# Antibody Fv variants against Gar1

The target is Gar1 from Methanohalophilus, a component of the H/ACA RNA-protein complex. All structures and binding changes here come from a computational model's assessment of each variant's interface, not from measurement.

Target sequence: MKRLGVVSHLIGGRKLIVKGSESMAFCNIKDLPRKGSAVLDKKVARIGKVSDIIGPTAQPYIVVKIFSDVPDSKIKSWIREKVYVK

Starting Fv: VH: QVQLVESGGGVVRPGRSLRLSCAASGFTFSDYSMNWVRQAPGKGLEWVAYIKYDGKNKYYRDSVKGRFTISRDDSKNTLYLQMNSLRTEDTAVYYCARENYPPDKDDENPILLDVWGLGTTVTVSS VL: DIVMTQSPLSLSVTPGEPASISCRSSQSLQLSPSYILLDWYLQKPGHSPQLLIYLASKRASGVPDRFSGSGSGTEYTLKISRVEAEDVGVYYCMQTLDLPLTFGQGTKLEIK

Predicted complex (target, then binder):
Amino acid sequence: MKRLGVVSHLIGGRKLIVKGSESMAFCNIKDLPRKGSAVLDKKVARIGKVSDIIGPTAQPYIVVKIFSDVPDSKIKSWIREKVYVK
Amino acid sequence: QVQLVESGGGVVRPGRSLRLSCAASGFTFSDYSMNWVRQAPGKGLEWVAYIKYDGKNKYYRDSVKGRFTISRDDSKNTLYLQMNSLRTEDTAVYYCARENYPPDKDDENPILLDVWGLGTTVTVSS
Amino acid sequence: DIVMTQSPLSLSVTPGEPASISCRSSQSLQLSPSYILLDWYLQKPGHSPQLLIYLASKRASGVPDRFSGSGSGTEYTLKISRVEAEDVGVYYCMQTLDLPLTFGQGTKLEIK
Repeated sequence: MKRLGVVSHLIGGRKLIVKGSESMAFCNIKDLPRKGSAVLDKKVARIGKVSDIIGPTAQPYIVVKIFSDVPDSKIKSWIREKVYVK
Repeated sequence: QVQLVESGGGVVRPGRSLRLSCAASGFTFSDYSMNWVRQAPGKGLEWVAYIKYDGKNKYYRDSVKGRFTISRDDSKNTLYLQMNSLRTEDTAVYYCARENYPPDKDDENPILLDVWGLGTTVTVSS
Repeated sequence: DIVMTQSPLSLSVTPGEPASISCRSSQSLQLSPSYILLDWYLQKPGHSPQLLIYLASKRASGVPDRFSGSGSGTEYTLKISRVEAEDVGVYYCMQTLDLPLTFGQGTKLEIK
């Protein structure tokens, strides 16, 4: 499991905004996640998939679309938590 | 009525310790992440620390890291800030603030500090 | 850390006249066209801070419509269309994009 970053925000009810790890700074392309990559929490529970990369080149943010089967009550538990890609 | 009340401030010498408390009432305390924010005399607001609603995830500003510990006791509806190795620059009014993620009508969920306590004063002087 | 810079640091306004407060951030606070992570707070004399504006332009519950926020990228403005006596206090901008959360220096609003 590779660290994606820290969840900073919830947007649109079912998207997480993840502050990318330091290795992603300044458009280091080989360290950027691919769109569609599965995102997991620290307990290896499924969160969703990478849907976009946004923000300034010095600090990328990753948009994660939460899987439809994840209950709404679980979503805020990820705010300011570390999350990962396979 | 939603309320936060801080206590435990005082006058101490540098190098000493204080423990601040923030008593919560009028809401389910265990559902909310909490923050400490301070304000030095005649100065602006400065974020100090964060604790997640389950108590397991914590963040600190660099100038207090290793000296201050945020904690919570949900059975007492109380937030704490243990302040060790106090310095004169820690002199401030300390506020606790509730963190909320209310839905917006455009489906945005901003992180807001929506409820603040009254503040407790810490003075560190020699 | 994201540095927030307010101007002016102090202003005196005749009641009924408009007021304008600027805030600049050291990096963009805009994650998308509609998601701009800039808030405004008012601290009235002797009180704790209260939220006025969130997401750069949205009024918090109970905030009068004479308060408005605008801006994008790194530049933001709080406007009061007609200042009232109850508006006296110190106004702070704050960013929520990144930890540590950071505030502007504050703008003290006084009545002439």

Binder residues carry H: (heavy chain) or L: (light chain), and target residues have no prefix. Numbering is sequential along each chain.

In the starting design, CDR-H2 sits against S77 and I79 to E81, with a salt bridge from H:K52 to E81. H:Y50 and L:L99 lie against R80, which pairs with H:E99. On the strand running from S8 to I11, H9 meets H:I111, L:Y35 and L:L37. CDR-L3 adds a salt bridge from L:D98 to K19.

## Trial 1: L:L31V

On this prediction, L:L31V makes binding about the same, so it is dropped. The shorter CDR-L1 side chain leaves Y61 for I11 and I17, while backbone hydrogen bonds rearrange elsewhere. One hydrophobic contact seems to replace another.

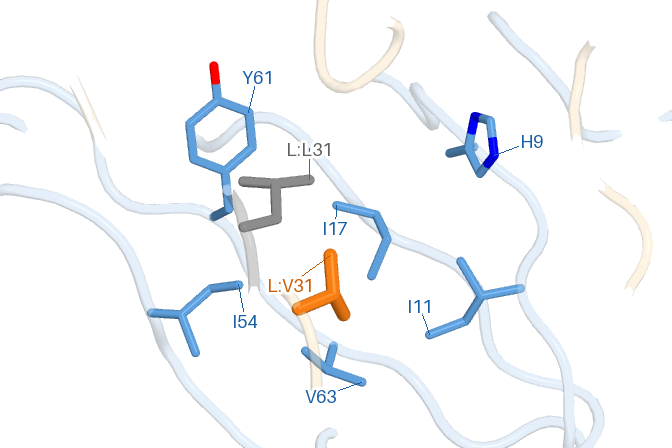
L:L31V near H9, I11, I17 and Y61, with the old side chain gray, the new one orange and target residues blue. Dashes in these pictures mark polar contacts in a single prediction; the discussion ignores those that don't recur across predictions.

## Trial 2: L:L101Y

Carrying L:L101Y, the modelled complex appears far more stable, and this variant becomes the current lead. The CDR-L3 leucine only grazes R80, whereas the longer tyrosine hydrogen-bonds to it. That polar partner probably explains the gain, which comes despite the loss of the H:E99 salt bridge to R80 and of hydrogen bonds to E81 and G13.

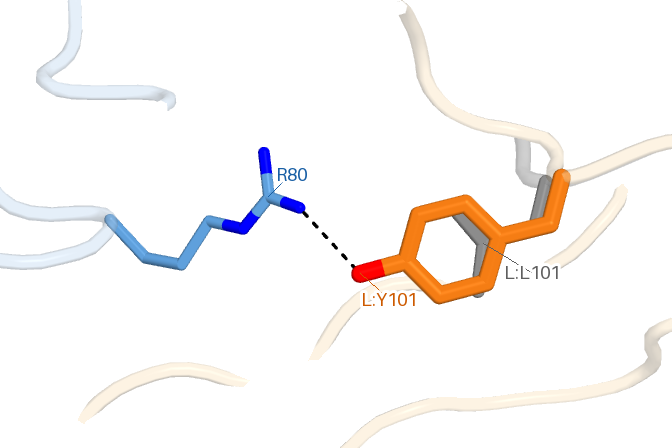
L:L101Y beside R80.

## Trial 3: H:E108S

Our calculations indicate that H:E108S is roughly neutral toward complex formation, and it is not kept. The CDR-H3 glutamate only brushes I11 and G12, and serine brushes G12, so there seems little to lose.

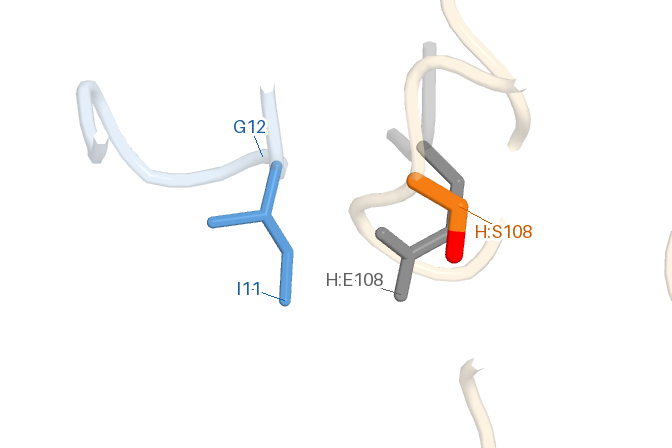
H:E108S beside I11 and G12.

## Trial 4: H:Y50D

Predicted affinity following H:Y50D turns out far lower, so tyrosine stays. Its ring in CDR-H2 rests against R80. The variant cannot be placed reliably, which leaves the cause uncertain, but an opposite charge apparently cannot replace aromatic packing on this arginine.

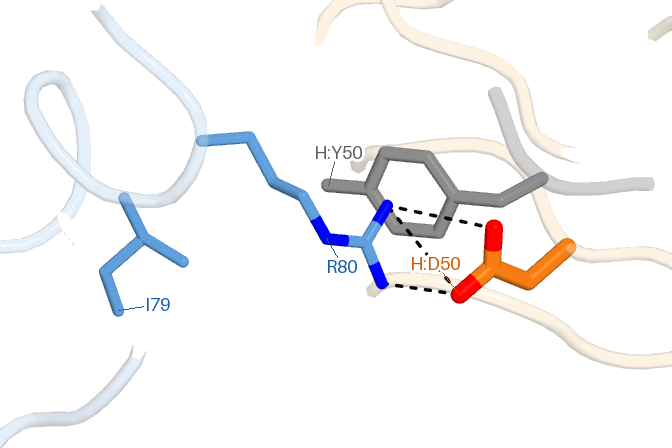
H:Y50D with I79 and R80.

## Trial 5: H:Y59N

Relative to the current lead, H:Y59N is predicted to be about neutral for binding and is set aside. The CDR-H2 tyrosine lies against R80 and hydrogen-bonds to its backbone, while asparagine holds no lasting contact. Those interactions appear dispensable here.

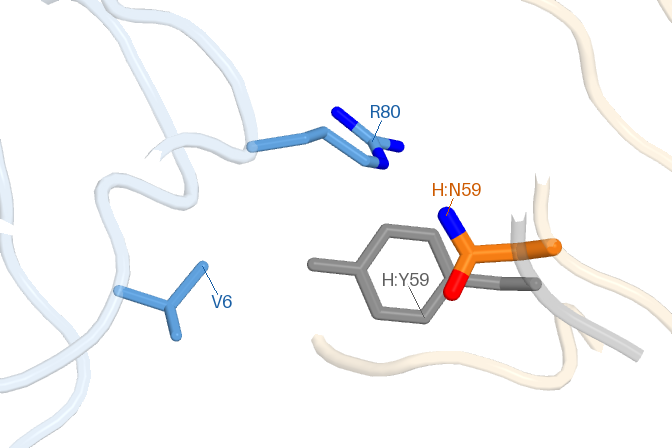
H:Y59N with V6 and R80.

## Trial 6: L:L99W

If L:L99W is made, the Fv is expected to bind far worse, so leucine stays. This CDR-L3 residue sits against R80, and the variant has no dependable binding orientation. The bulky indole may be hard to accommodate among these neighbours.

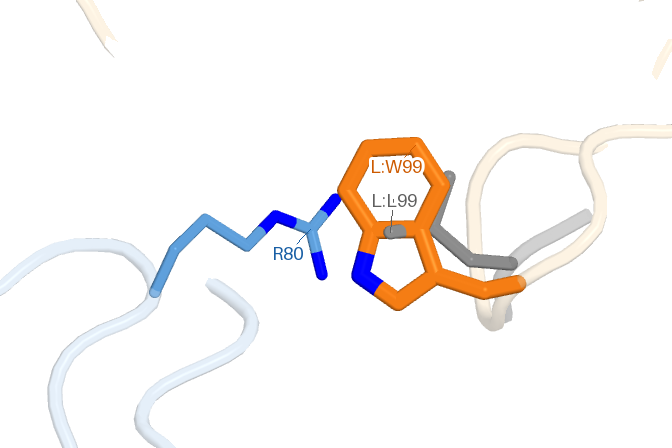
L:L99W beside R80, with the variant laid onto the earlier design's pose.

## Trial 7: H:N57T

On this prediction, H:N57T leaves binding essentially unchanged, and the current lead stands. In CDR-H2, asparagine touches R80 and bonds to its backbone, whereas threonine hydrogen-bonds to E81. It looks like an even trade.

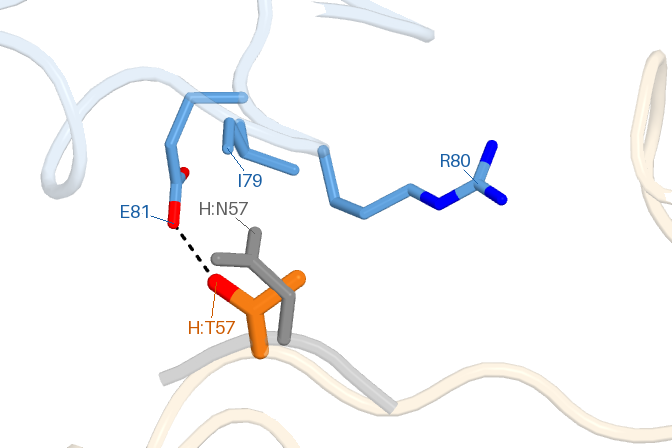
H:N57T near I79, R80 and E81.

## Trial 8: H:K52N, H:Y59D and L:L99W

Carrying H:K52N, H:Y59D and L:L99W, the modelled complex appears less stable, and none is kept. Replacing H:K52 removes its E81 salt bridge and its hydrogen bonds to the S77 and I79 backbones. H:D59 exchanges tyrosine's R80 contacts for a salt bridge, and L:W99 lies against V6, S8 and R80. Tryptophan can therefore be placed in this setting, and the decline cannot be assigned to one substitution.

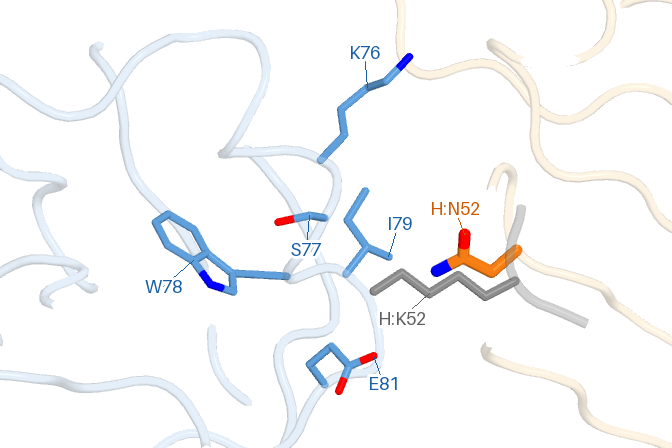
H:K52N near S77, I79 and E81.

## Trial 9: H:K52E, H:Y53W and L:L99Q

Our calculations indicate that H:K52E, H:Y53W and L:L99Q together strongly disfavor complex formation, so all are dropped. No reliable structure emerges. Plausibly, glutamate repels E81, tryptophan disturbs the CDR-H2 tyrosine's fit against K76 and S77, and glutamine weakens nonpolar packing on R80, but these effects are not separated.

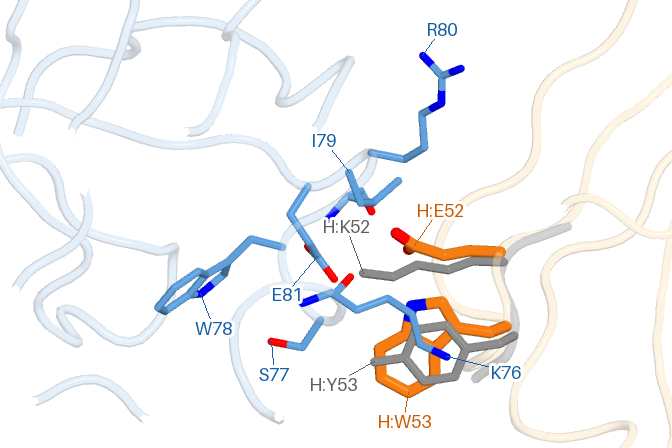
H:K52E and H:Y53W near K76 to E81, with the variant laid onto the earlier design's pose.

## Trial 10: L:L97W

Computed affinity following L:L97W turns out lower, and leucine remains. The CDR-L3 tryptophan keeps leucine's packing against Y61, hydrogen-bonds to it, and bonds to H9 through its own backbone. L:L31 loses its Y61 contact, but the contacts do not clearly explain the decline.

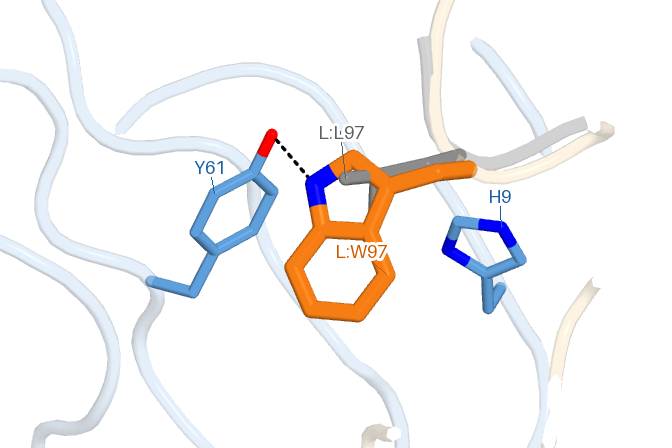
L:L97W with H9 and Y61.

## Trial 11: H:D31E, H:N57Q and L:Y35Q

The combination of H:D31E, H:N57Q and L:Y35Q is predicted to be detrimental to binding and is discarded. H:E31 in CDR-H1 preserves a backbone bond to K76, and H:Q57 trades an R80 backbone bond for one to E81. In CDR-L1, L:Q35 still touches I11 but loses tyrosine's H9 packing and L10 backbone bond. The missing ring is a plausible cause, though untested alone.

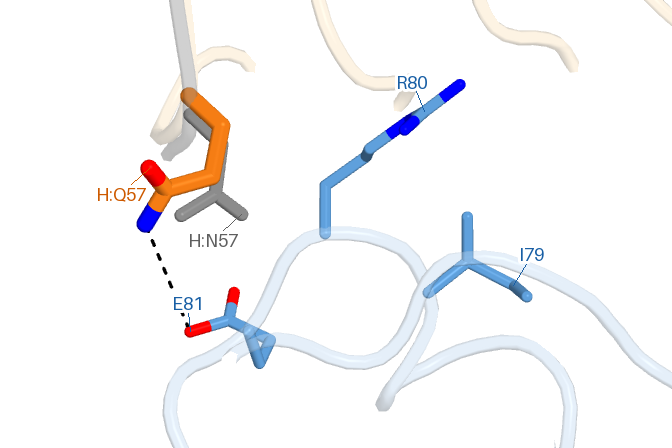
H:N57Q near I79, R80 and E81.

## Trial 12: L:L37P

If L:L37P is made, the Fv is expected to bind better, and this becomes the current lead. Proline touches H9 less than leucine does, but L:L31 now rests against H9. Some heavy-chain contacts with K76 and S77 disappear. Proline may favor a useful CDR-L1 shape, although the contacts alone do not account for the gain.

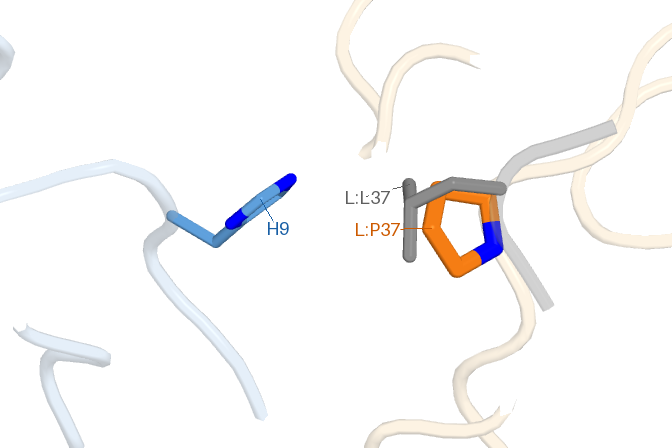
L:L37P beside H9.

## Trial 13: L:D98V

On this prediction, L:D98V makes binding far weaker, so aspartate stays. Valine cannot form the CDR-L3 salt bridge with K19 and only skims K19 and Y61. H:N57 also loses its R80 backbone bond. The lost charge pair is the likeliest cause.

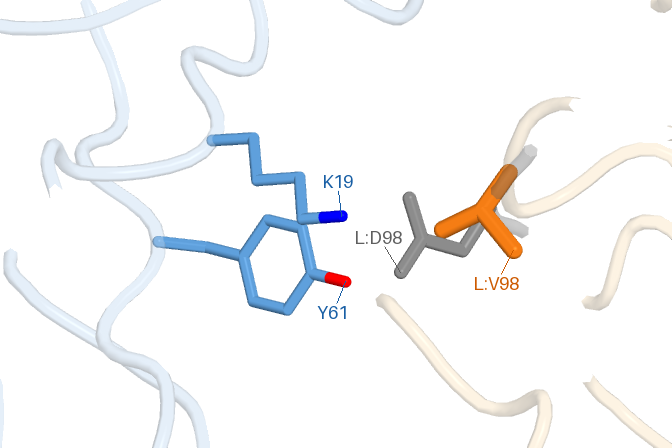
L:D98V with K19 and Y61.

## Trial 14: H:I111N

Carrying H:I111N, the modelled complex appears far less stable, and isoleucine is retained. Asparagine gives up the CDR-H3 packing against H9 for a hydrogen bond to the S8 backbone. That bond probably cannot repay the lost nonpolar contact and the cost of taking an amide out of water.

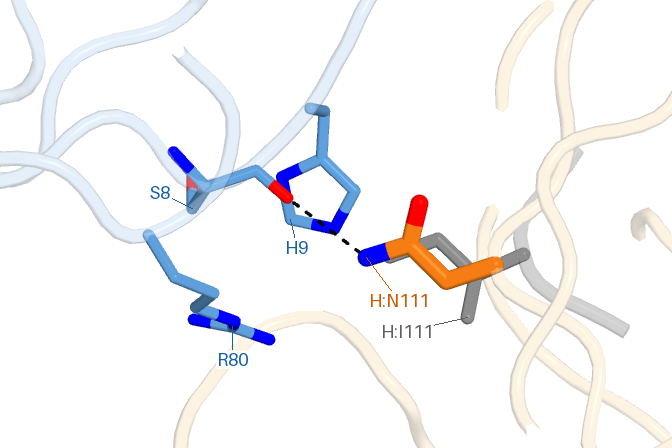
H:I111N near S8, H9 and R80.

## Trial 15: H:N57T, H:D107G and H:N109Y

Our calculations indicate that H:N57T, H:D107G and H:N109Y together favor complex formation, and all enter the current lead. H:T57 replaces an R80 backbone bond with R80 packing and a hydrogen bond to E81. In CDR-H3, H:G107 loses a backbone bond with G13 and just reaches G12, while H:Y109 keeps the L10 contact with a larger side chain. H:N57T alone is neutral in trial 7, which hints at a role for CDR-H3, but no substitution is isolated in this background.

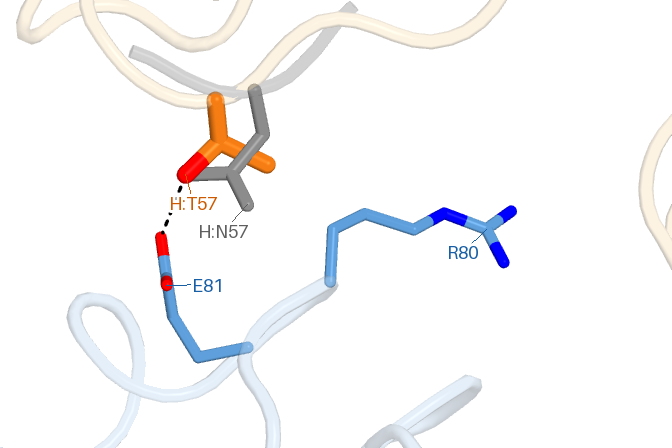
H:N57T with R80 and E81.

## Trial 16: H:E108D

Predicted affinity following H:E108D turns out about unchanged, so it is not adopted. Both acidic residues hydrogen-bond to the G12 backbone. Added contacts from H:Y109 and L:Y35 bring no evident benefit.

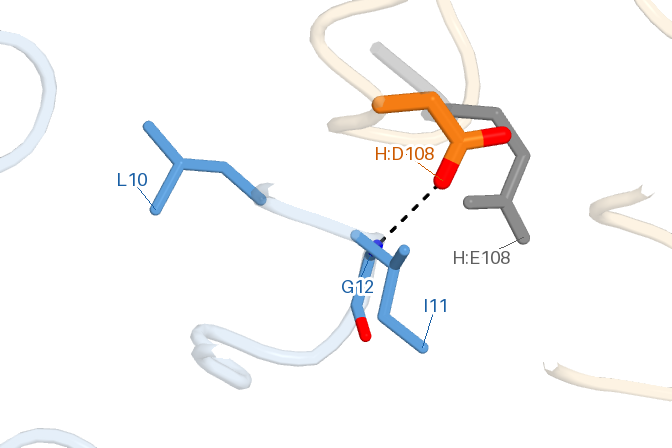
H:E108D near L10, I11 and G12.

## The final design

The best design is that of trial 15, which carries L:L101Y, L:L37P, H:N57T, H:D107G and H:N109Y. It is predicted to bind far better than the start, with a confidently modelled interface.

Final Fv: VH: QVQLVESGGGVVRPGRSLRLSCAASGFTFSDYSMNWVRQAPGKGLEWVAYIKYDGKTKYYRDSVKGRFTISRDDSKNTLYLQMNSLRTEDTAVYYCARENYPPDKDGEYPILLDVWGLGTTVTVSS VL: DIVMTQSPLSLSVTPGEPASISCRSSQSLQLSPSYIPLDWYLQKPGHSPQLLIYLASKRASGVPDRFSGSGSGTEYTLKISRVEAEDVGVYYCMQTLDLPYTFGQGTKLEIK

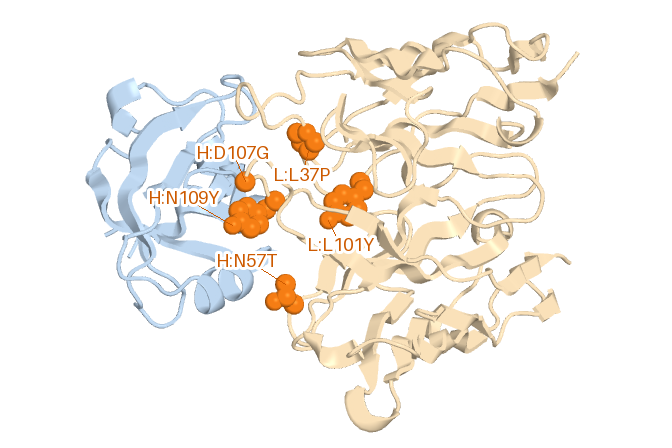
The final complex, with the target pale blue, the binder pale orange and side chains that differ from the start as orange spheres.

## What Gar1 wants from a binder

Around R80, the predictions favor a hydrogen-bonding tyrosine at L:101, an aromatic ring at H:50 and leucine at L:99. They also favor a nonpolar side chain at H:111 against H9, an acid at L:98 facing K19, and proline at L:37. Support for lysine at H:52, tyrosine at L:35 and the set of H:T57, H:G107 and H:Y109 comes only from combined substitutions. L:31, H:59 and H:108 tolerate the single changes tried.

The predictions argue against tryptophan at L:97 or L:99, against removing the charge opposite K19, and against small polar residues at H:50 or H:111, even where they offer a complementary charge or a new hydrogen bond.